Side-chain preferences of a minibinder against a DUF721 domain-containing protein

The target is a DUF721 domain-containing protein from Gammaproteobacteria: MRNNSGLTPINYCFDSKDNNLPRILKHAAYLRELDRKFQSKLPLALRGLCSIANIRENLLVVICYSQLEASKVRMHSRVILQIIQQDFKITAKKLKIIIESS

The starting design is an 82-residue minibinder: SSRILRRFKRRIERLKKMVEKVGDEEDAVDVFELLYYLEMQLMEEYARRSRGGGSPESAAFLAYLIREIESLLRQLERRAEQ

The two are predicted to dock like this:
């Protein structure tokens, strides 16, 4: 199910404290494995600069931990999106970079 | 605690500040993404320590941090409704 509210990510209503933990862990494992494979497909210069945080509605969301890394990732957004589309068959037209600064 | 737990705690403190500074809906979505991502990492670490025989104190601390994130998510939701 997709959430069109700007404030509630897909499948995120964690007040369902009964049975959502296995789903959350499965989704986390999926994203972690996807990110690992994605890093191996990136050019060396781009490896480790960002981590895949989510994929939603034509949007690939990545986290960077510095403005310098984010700037480099933004410069190569076309390559990043091409890899996700071609190598992982994920429809993502837009790259969103979120900086979790220090 | 361990270095990993201290790092998680520092990240949550930074996210608390980001929640306080949220000015519009686009910022709120970004902060939701960060909170969700950190919650997933905490849940994975909690599961790992439960499997690997980690101390009850470290598991309890991780559970506390997860509850802090859920509280921040609810706080962010309430602000968006105003």

All structures and outcomes described here are computed rather than measured, and rest on how each predicted interface is rated.

The first candidate applies Arg11→Glu + Phe32→Arg + Glu33→His + Leu34→Ile to the starting design, which serves as the template until something outranks it. Arg11 pairs with target Glu100, and Phe32 has no regular partner. Glu33 bonds to target Asn54 and Arg56 beside Val61 and Ile98, while Leu34 rests on target Ile63, Ile98 and Glu100. The candidate ranks far worse and cannot be placed reliably on the target. Losing the charge pairs is a plausible cause, though no swap is isolated.

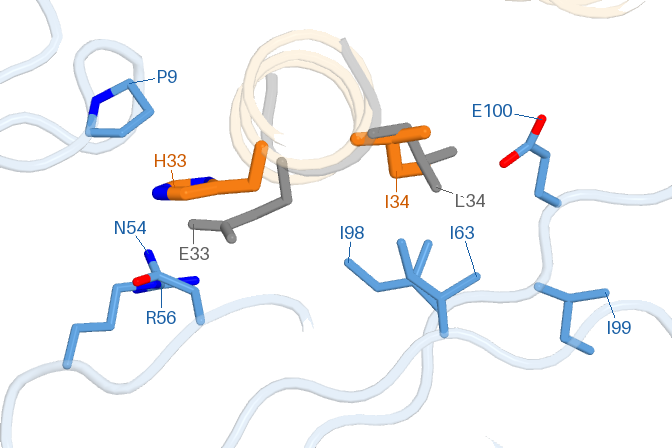
Glu33→His and Leu34→Ile laid onto the template's pose, with old side chains gray, new ones orange, and target residues, including Asn54, Arg56, Ile63 and Ile98, blue. These views use one predicted model apiece and draw its polar contacts as dashes; a bond that most other predictions lack is treated as absent in the text.

Glu44→Leu replaces a residue of the binder's second helix that lies against target Ala28 and forms a salt bridge with target Arg32. Predicted affinity rises sharply, and the candidate becomes the template. The binder shifts, Leu44 settles against target Leu25, Ala28, Ala29 and Arg32, and binder Ala47 also reaches Leu25. This face of the target helix is largely nonpolar, so covering it with leucine is probably worth more here than the charge pair.

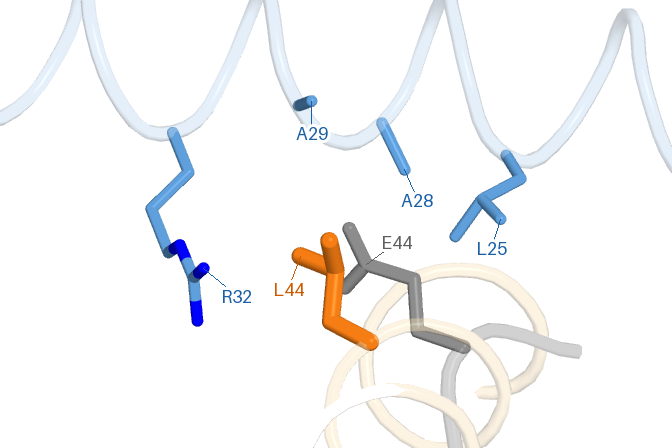
Glu44→Leu beside target Leu25, Ala28, Ala29 and Arg32.

Next comes Phe32→Met + Tyr37→Gln + Met43→Tyr + Leu44→Glu. In the template, Phe32 touches target Phe14, Tyr37 covers target Ala53 and Ile63, Met43 meets target Leu21 and Leu25, and Leu44 holds the patch just described. The candidate ranks about the same and is not kept. In a shifted pose, Met32 loses contact, Gln37 adds a hydrogen bond to the backbone of target Ala53, and Tyr43 lies on target Leu21 and Ile24. Glu44 regains its salt bridge, and binder Glu26 forms another with target Lys96. These gains may offset the loss of leucine.

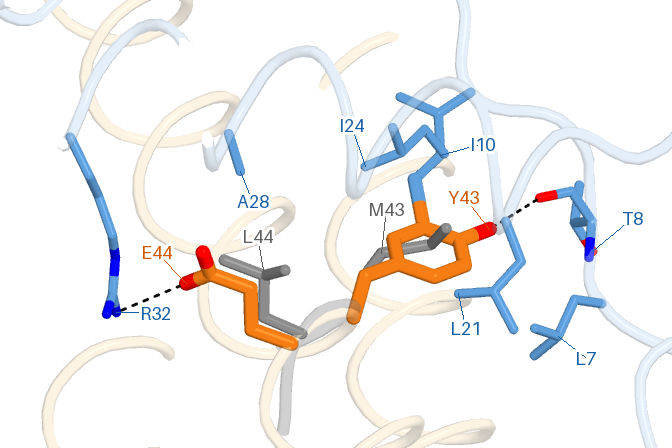
Leu44→Glu and Met43→Tyr near target Leu21, Ile24, Ala28 and Arg32, with the old binder laid onto the new pose.

Leu76→Ala shortens a residue of the binder's third helix that has no lasting contact with the target. This candidate outperforms the template in silico and replaces it. Ala76 is no more engaged than leucine, although the pose shifts, so direct contacts do not explain the gain.

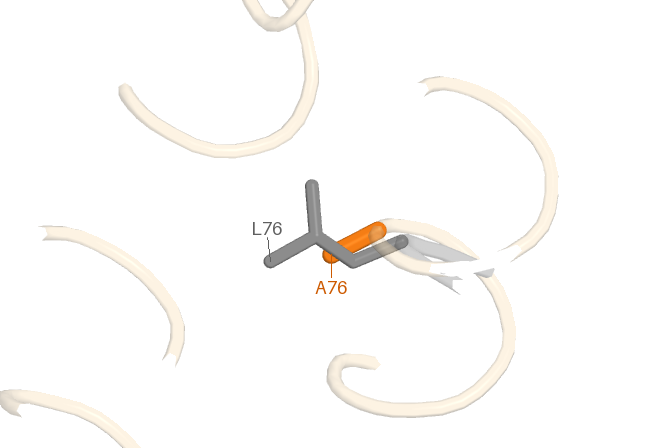
Leu76→Ala, with the old binder laid onto the new pose and no target residue nearby.

Met43→Ala trims a second-helix side chain that now rests on target Ile24 and Leu25. The candidate is predicted to bind more tightly and is carried forward. Ala43 still touches Leu25, and as the binder resettles, its Val29, Glu39 and Tyr46 reach target Lys96, Ile24 and Leu21, respectively. In exchange, binder Arg14 loses a hydrogen bond to the backbone of target Ser101, Leu34 leaves target Ile63, and Leu44 leaves target Ala29. A small side chain probably lets the helices fit together more comfortably.

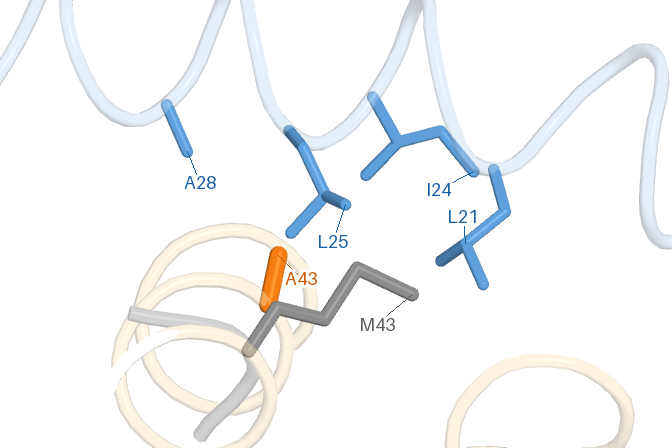
Met43→Ala facing target Leu21, Ile24, Leu25 and Ala28.

Gln75→Arg puts a charge at a third-helix position with no regular target partner. Predicted affinity is essentially unchanged, and the template stands. Arginine finds no partner either, which likely accounts for the indifference.

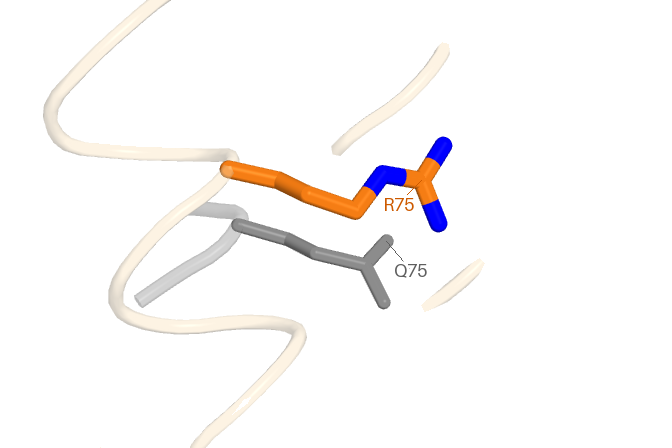
Gln75→Arg, with no target residue close enough to show.

Arg67→Ala removes a third-helix positive charge that sits near another, target Lys17. The candidate is predicted to bind far more weakly and is set aside. The binder adopts a different pose, in which Ala67 only grazes target Arg56. Relieving repulsion might have been expected to help, and the contacts do not show why the earlier arrangement is lost.

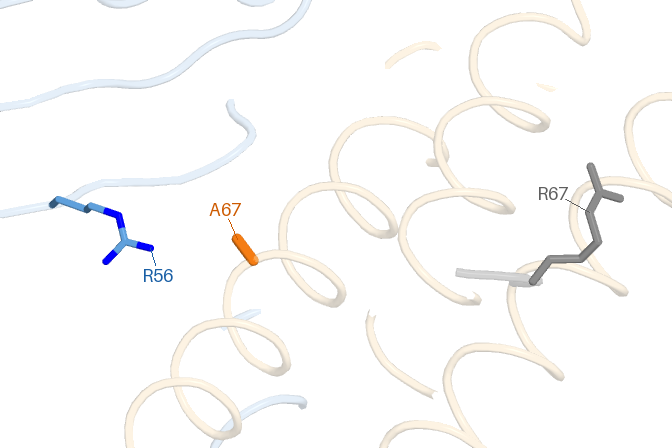
Arg67→Ala and target Arg56, with the old binder laid onto the new pose.

Another candidate combines Arg14→Lys + Leu34→Lys + Ile66→Val + Glu70→Leu. Beforehand, Arg14 skims target Glu100 and Ser101, Leu34 lies on target Ile98 and Glu100, Ile66 brushes target Leu21 and Ile24, and Glu70 leans on Ile24. Predicted affinity falls steeply. Lys14 just reaches Ser101, Lys34 retains only Ile98, and Val66 and Leu70 disengage. The shifted binder gains a hydrogen bond from its Tyr37 to target Tyr65, but its Glu33 leaves Ile98. Placing a charged lysine against nonpolar strand residues is a likely liability, although the other swaps may share the blame.

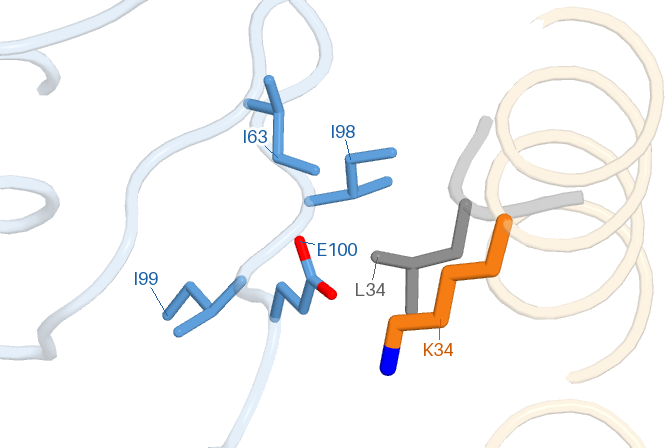
Leu34→Lys beside target Ile63, Ile98, Ile99 and Glu100.

Val29→Ser alters a second-helix residue that leans on target Lys96. The candidate underperforms badly in silico, and no dependable pose emerges. Valine may supply useful nonpolar contact with the lysine's hydrocarbon stem, or support the binder's own structure in a way that the smaller, polar serine cannot.

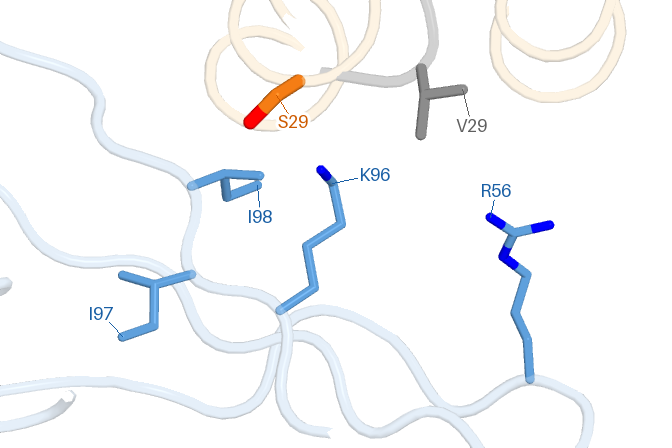
Val29→Ser laid onto the template's pose near target Arg56, Lys96 and Ile98.

Tyr36→His changes a binder ring that hydrogen-bonds to target His27 and lies against both it and target Asn54. The candidate ranks far worse. Its position on the target is too uncertain for new contacts to be read. Possibly the shorter histidine cannot reproduce tyrosine's hydrogen bond and offers nothing in its place.

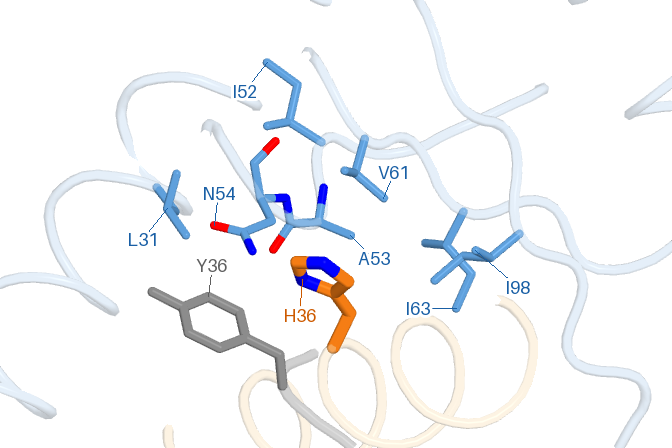
Tyr36→His laid onto the template's pose near target Leu31, Ala53 and Asn54.

Arg67→Lys returns to the binder arginine near target Lys17, this time preserving the charge. The candidate is predicted to bind about as well as the template, which is retained. Lys67 has no consistent partner, while binder Ile66 now rests on target Leu21. Set beside the alanine result, this suggests that length or positive charge matters here, though no direct contact shows why.

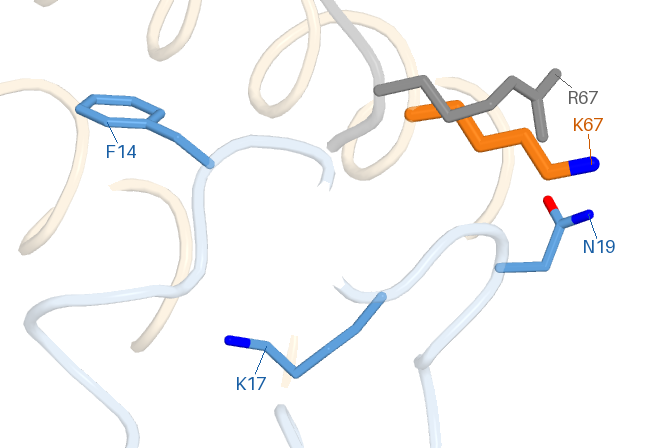
Arg67→Lys with target Phe14, Lys17 and Asn19.

Glu39→Gln + Met40→Gly + Glu70→Gln + Leu73→Met spans the binder's second and third helices. Both glutamates touch target Ile24, Met40 covers target Ala28 and Leu31, and Leu73 has no regular partner. The candidate is predicted to bind better and becomes the template. Gln39 stays on Ile24, Gly40 scarcely reaches Ala28, Gln70 brushes target Asn19 and Ile24, and Met73 remains unengaged. The shifted pose returns binder Leu34 to target Ile63 and Leu44 to target Ala29. Binder Val29 leaves target Lys96, so that contact appears dispensable here. Less bulk at position 40 and neutral amides beside a nonpolar isoleucine could both help, but their contributions cannot be separated.

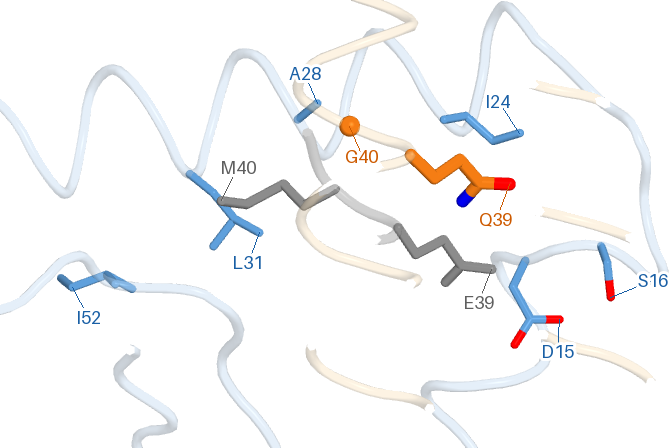
Met40→Gly and Glu39→Gln facing target Ile24, Ala28 and Leu31.

Lys16→Arg exchanges basic residues at a first-helix site that does not engage the target. The ranking hardly moves, and the swap is not adopted. Arg16 also stays out of the interface, so the target presumably sees little difference.

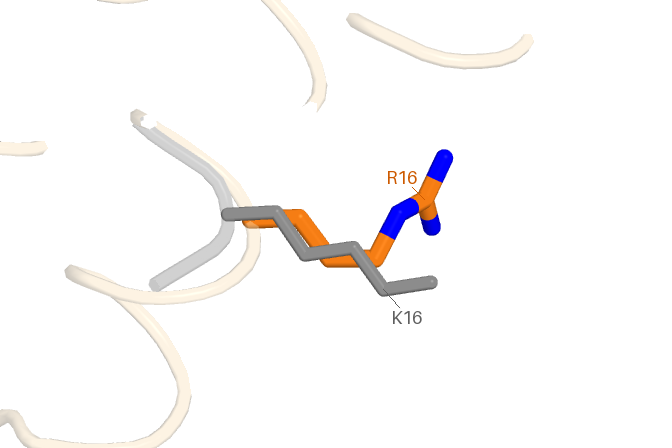
Lys16→Arg, with no target residue in range.

Tyr46→Phe removes the hydroxyl from a binder ring resting on target Leu21. Predicted affinity holds roughly level, and tyrosine stays. Phe46 makes no persistent contact, which suggests that the interaction with Leu21 contributes little.

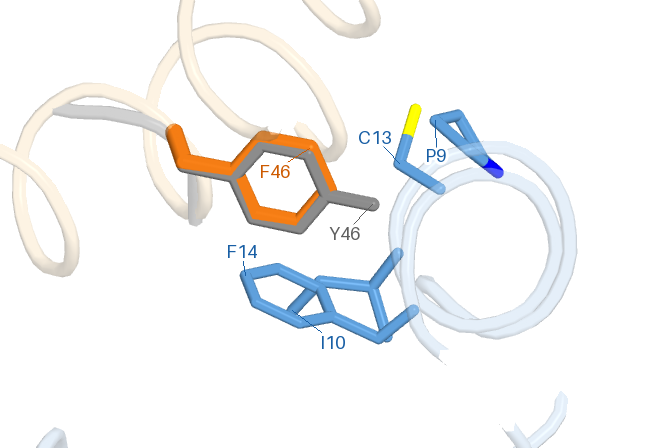
Tyr46→Phe near target Pro9, Ile10, Cys13 and Phe14, with the old binder laid onto the new pose.

Arg3→Glu reverses a charge near the binder's amino terminus, where arginine has no stable target partner. The candidate performs on a par with the template in silico and is not kept. The pose shifts, but Glu3 is equally unattached, so its charge probably matters little.

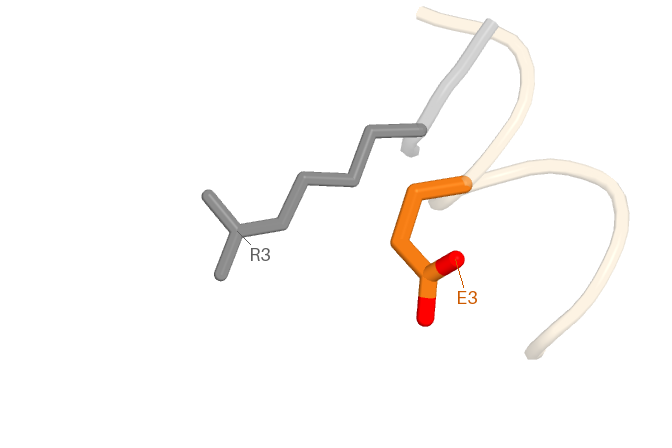
Arg3→Glu, with no target residue near enough to draw.

Ala43→Ile enlarges the small binder residue facing target Leu25. This candidate is predicted to bind more weakly. Ile43 reaches target Phe14, Ile24 and Leu25, and binder Leu15 meets target Glu100. However, in the shifted pose binder Tyr36 loses its hydrogen bond to target His27 and its contact with target Asn54, and Gln39 leaves Ile24. The branched side chain seems to gain contacts at its neighbors' expense, consistent with alanine's earlier advantage over methionine.

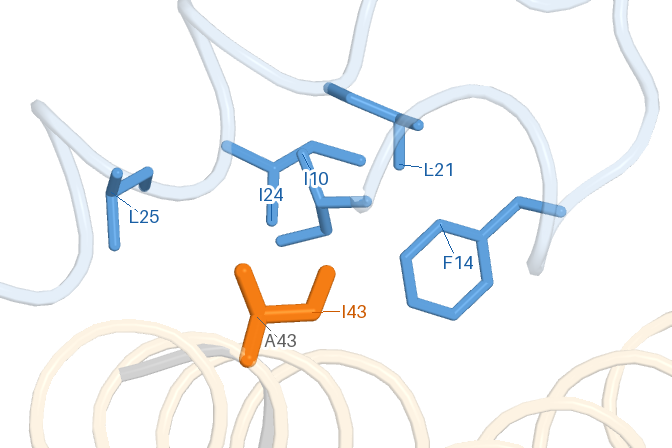
Ala43→Ile near target Phe14, Ile24 and Leu25, with the old binder laid onto the new pose.

Asp30→Ser + Leu34→Gln + Tyr36→Trp + Tyr37→Asn reworks the binder's second helix. Asp30 pairs with target Lys96 and touches target Ile98, and Leu34 covers target Ile63, Ile98 and Glu100. Tyr36 engages target His27 and Asn54, and Tyr37 lies on target Ala53 and Ile63. The candidate ranks far worse. Ser30 loses the salt bridge, Gln34 keeps only Ile98, and Trp36 retains its neighbors without the hydrogen bond, while Asn37 still meets Ala53 and Ile63. Lost polar pairing and thinner nonpolar cover probably act together.

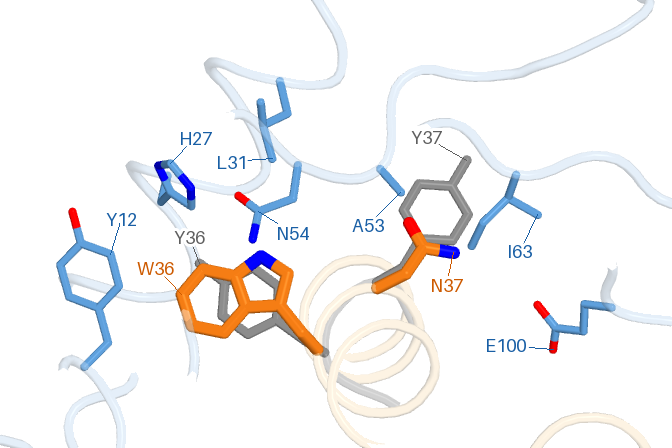
Tyr36→Trp and Tyr37→Asn with target His27, Ala53, Asn54 and Ile63.

Tyr36→Asp substitutes a short acid for the binder ring that contacts target His27 and Asn54. Predicted affinity is about the same, and the template is unchanged. Asp36 hydrogen-bonds to Asn54 and forms a salt bridge with target Arg56, while binder Glu33 gives up its own bond to Asn54. The position apparently can do without a ring if another polar attachment takes over.

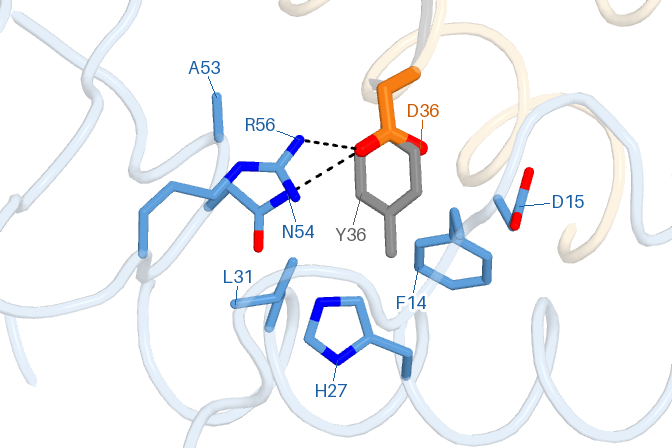
Tyr36→Asp with target His27, Asn54 and Arg56.

Glu20→Asp shortens a first-helix acid that has no regular target contact. The candidate ranks level with the template and is not adopted. Asp20 remains outside the interface, and a new contact between binder Phe32 and target Cys13 brings no evident benefit.

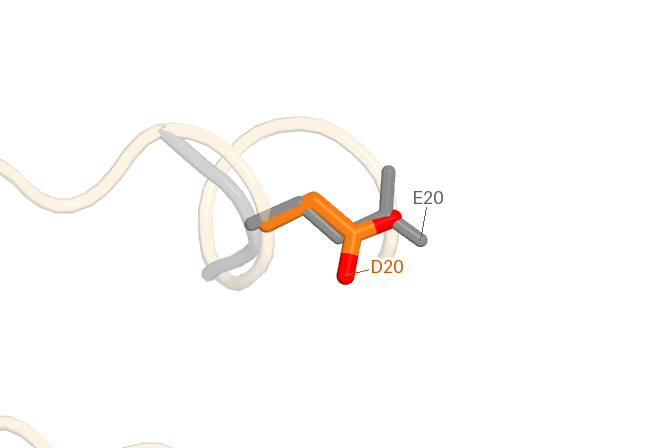
Glu20→Asp, with no target residue in its vicinity.

The best design overall carries Glu39→Gln + Met40→Gly + Met43→Ala + Glu44→Leu + Glu70→Gln + Leu73→Met + Leu76→Ala. It ranks far better than the start, and its interface is predicted with confidence. Its sequence is: SSRILRRFKRRIERLKKMVEKVGDEEDAVDVFELLYYLQGQLALEYARRSRGGGSPESAAFLAYLIREIQSLMRQAERRAEQ

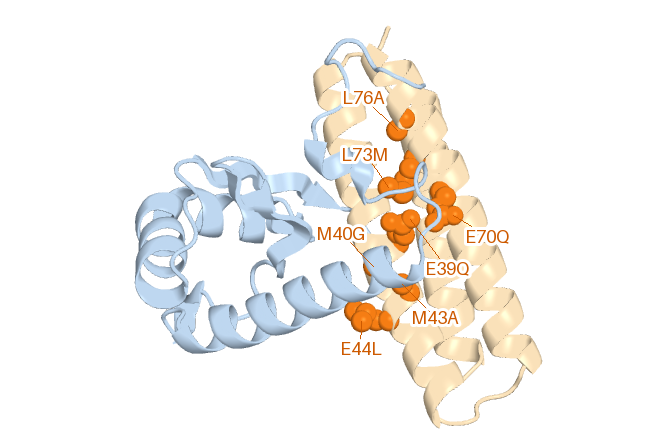
The final complex, with the target pale blue, the binder pale orange, and side chains that differ from the start as orange spheres.

Against this target, the predictions favor a binder whose second helix spans both a nonpolar helical face and the neighboring strands. On the helical side they favor leucine at binder position 44, covering target Leu25, Ala28, Ala29 and Arg32, with alanines at 43 and 47 against Leu25. Gln39 and Gly40 fit this arrangement, though they are supported only as part of a group of swaps. On the strand side, the favored designs keep Leu34 and Tyr37 over target Ala53, Ile63 and Ile98, bordered by complementary charges: binder Asp30 with target Lys96, Glu33 with target Arg56, and Arg11 with target Glu100. These binder residues were changed only in combination, so their individual weights are uncertain. Position 36 appears to need a polar attachment, which either tyrosine or aspartate supplies.

The predictions disfavor methionine or isoleucine at binder position 43, histidine at 36, serine at 29 and alanine at 67, as well as combinations that replace Leu34 while breaking charge pairs or putting a charge on the nonpolar strand surface. More broadly, they appear to reward side chains that let the whole helix sit well over those that merely add contacts of their own.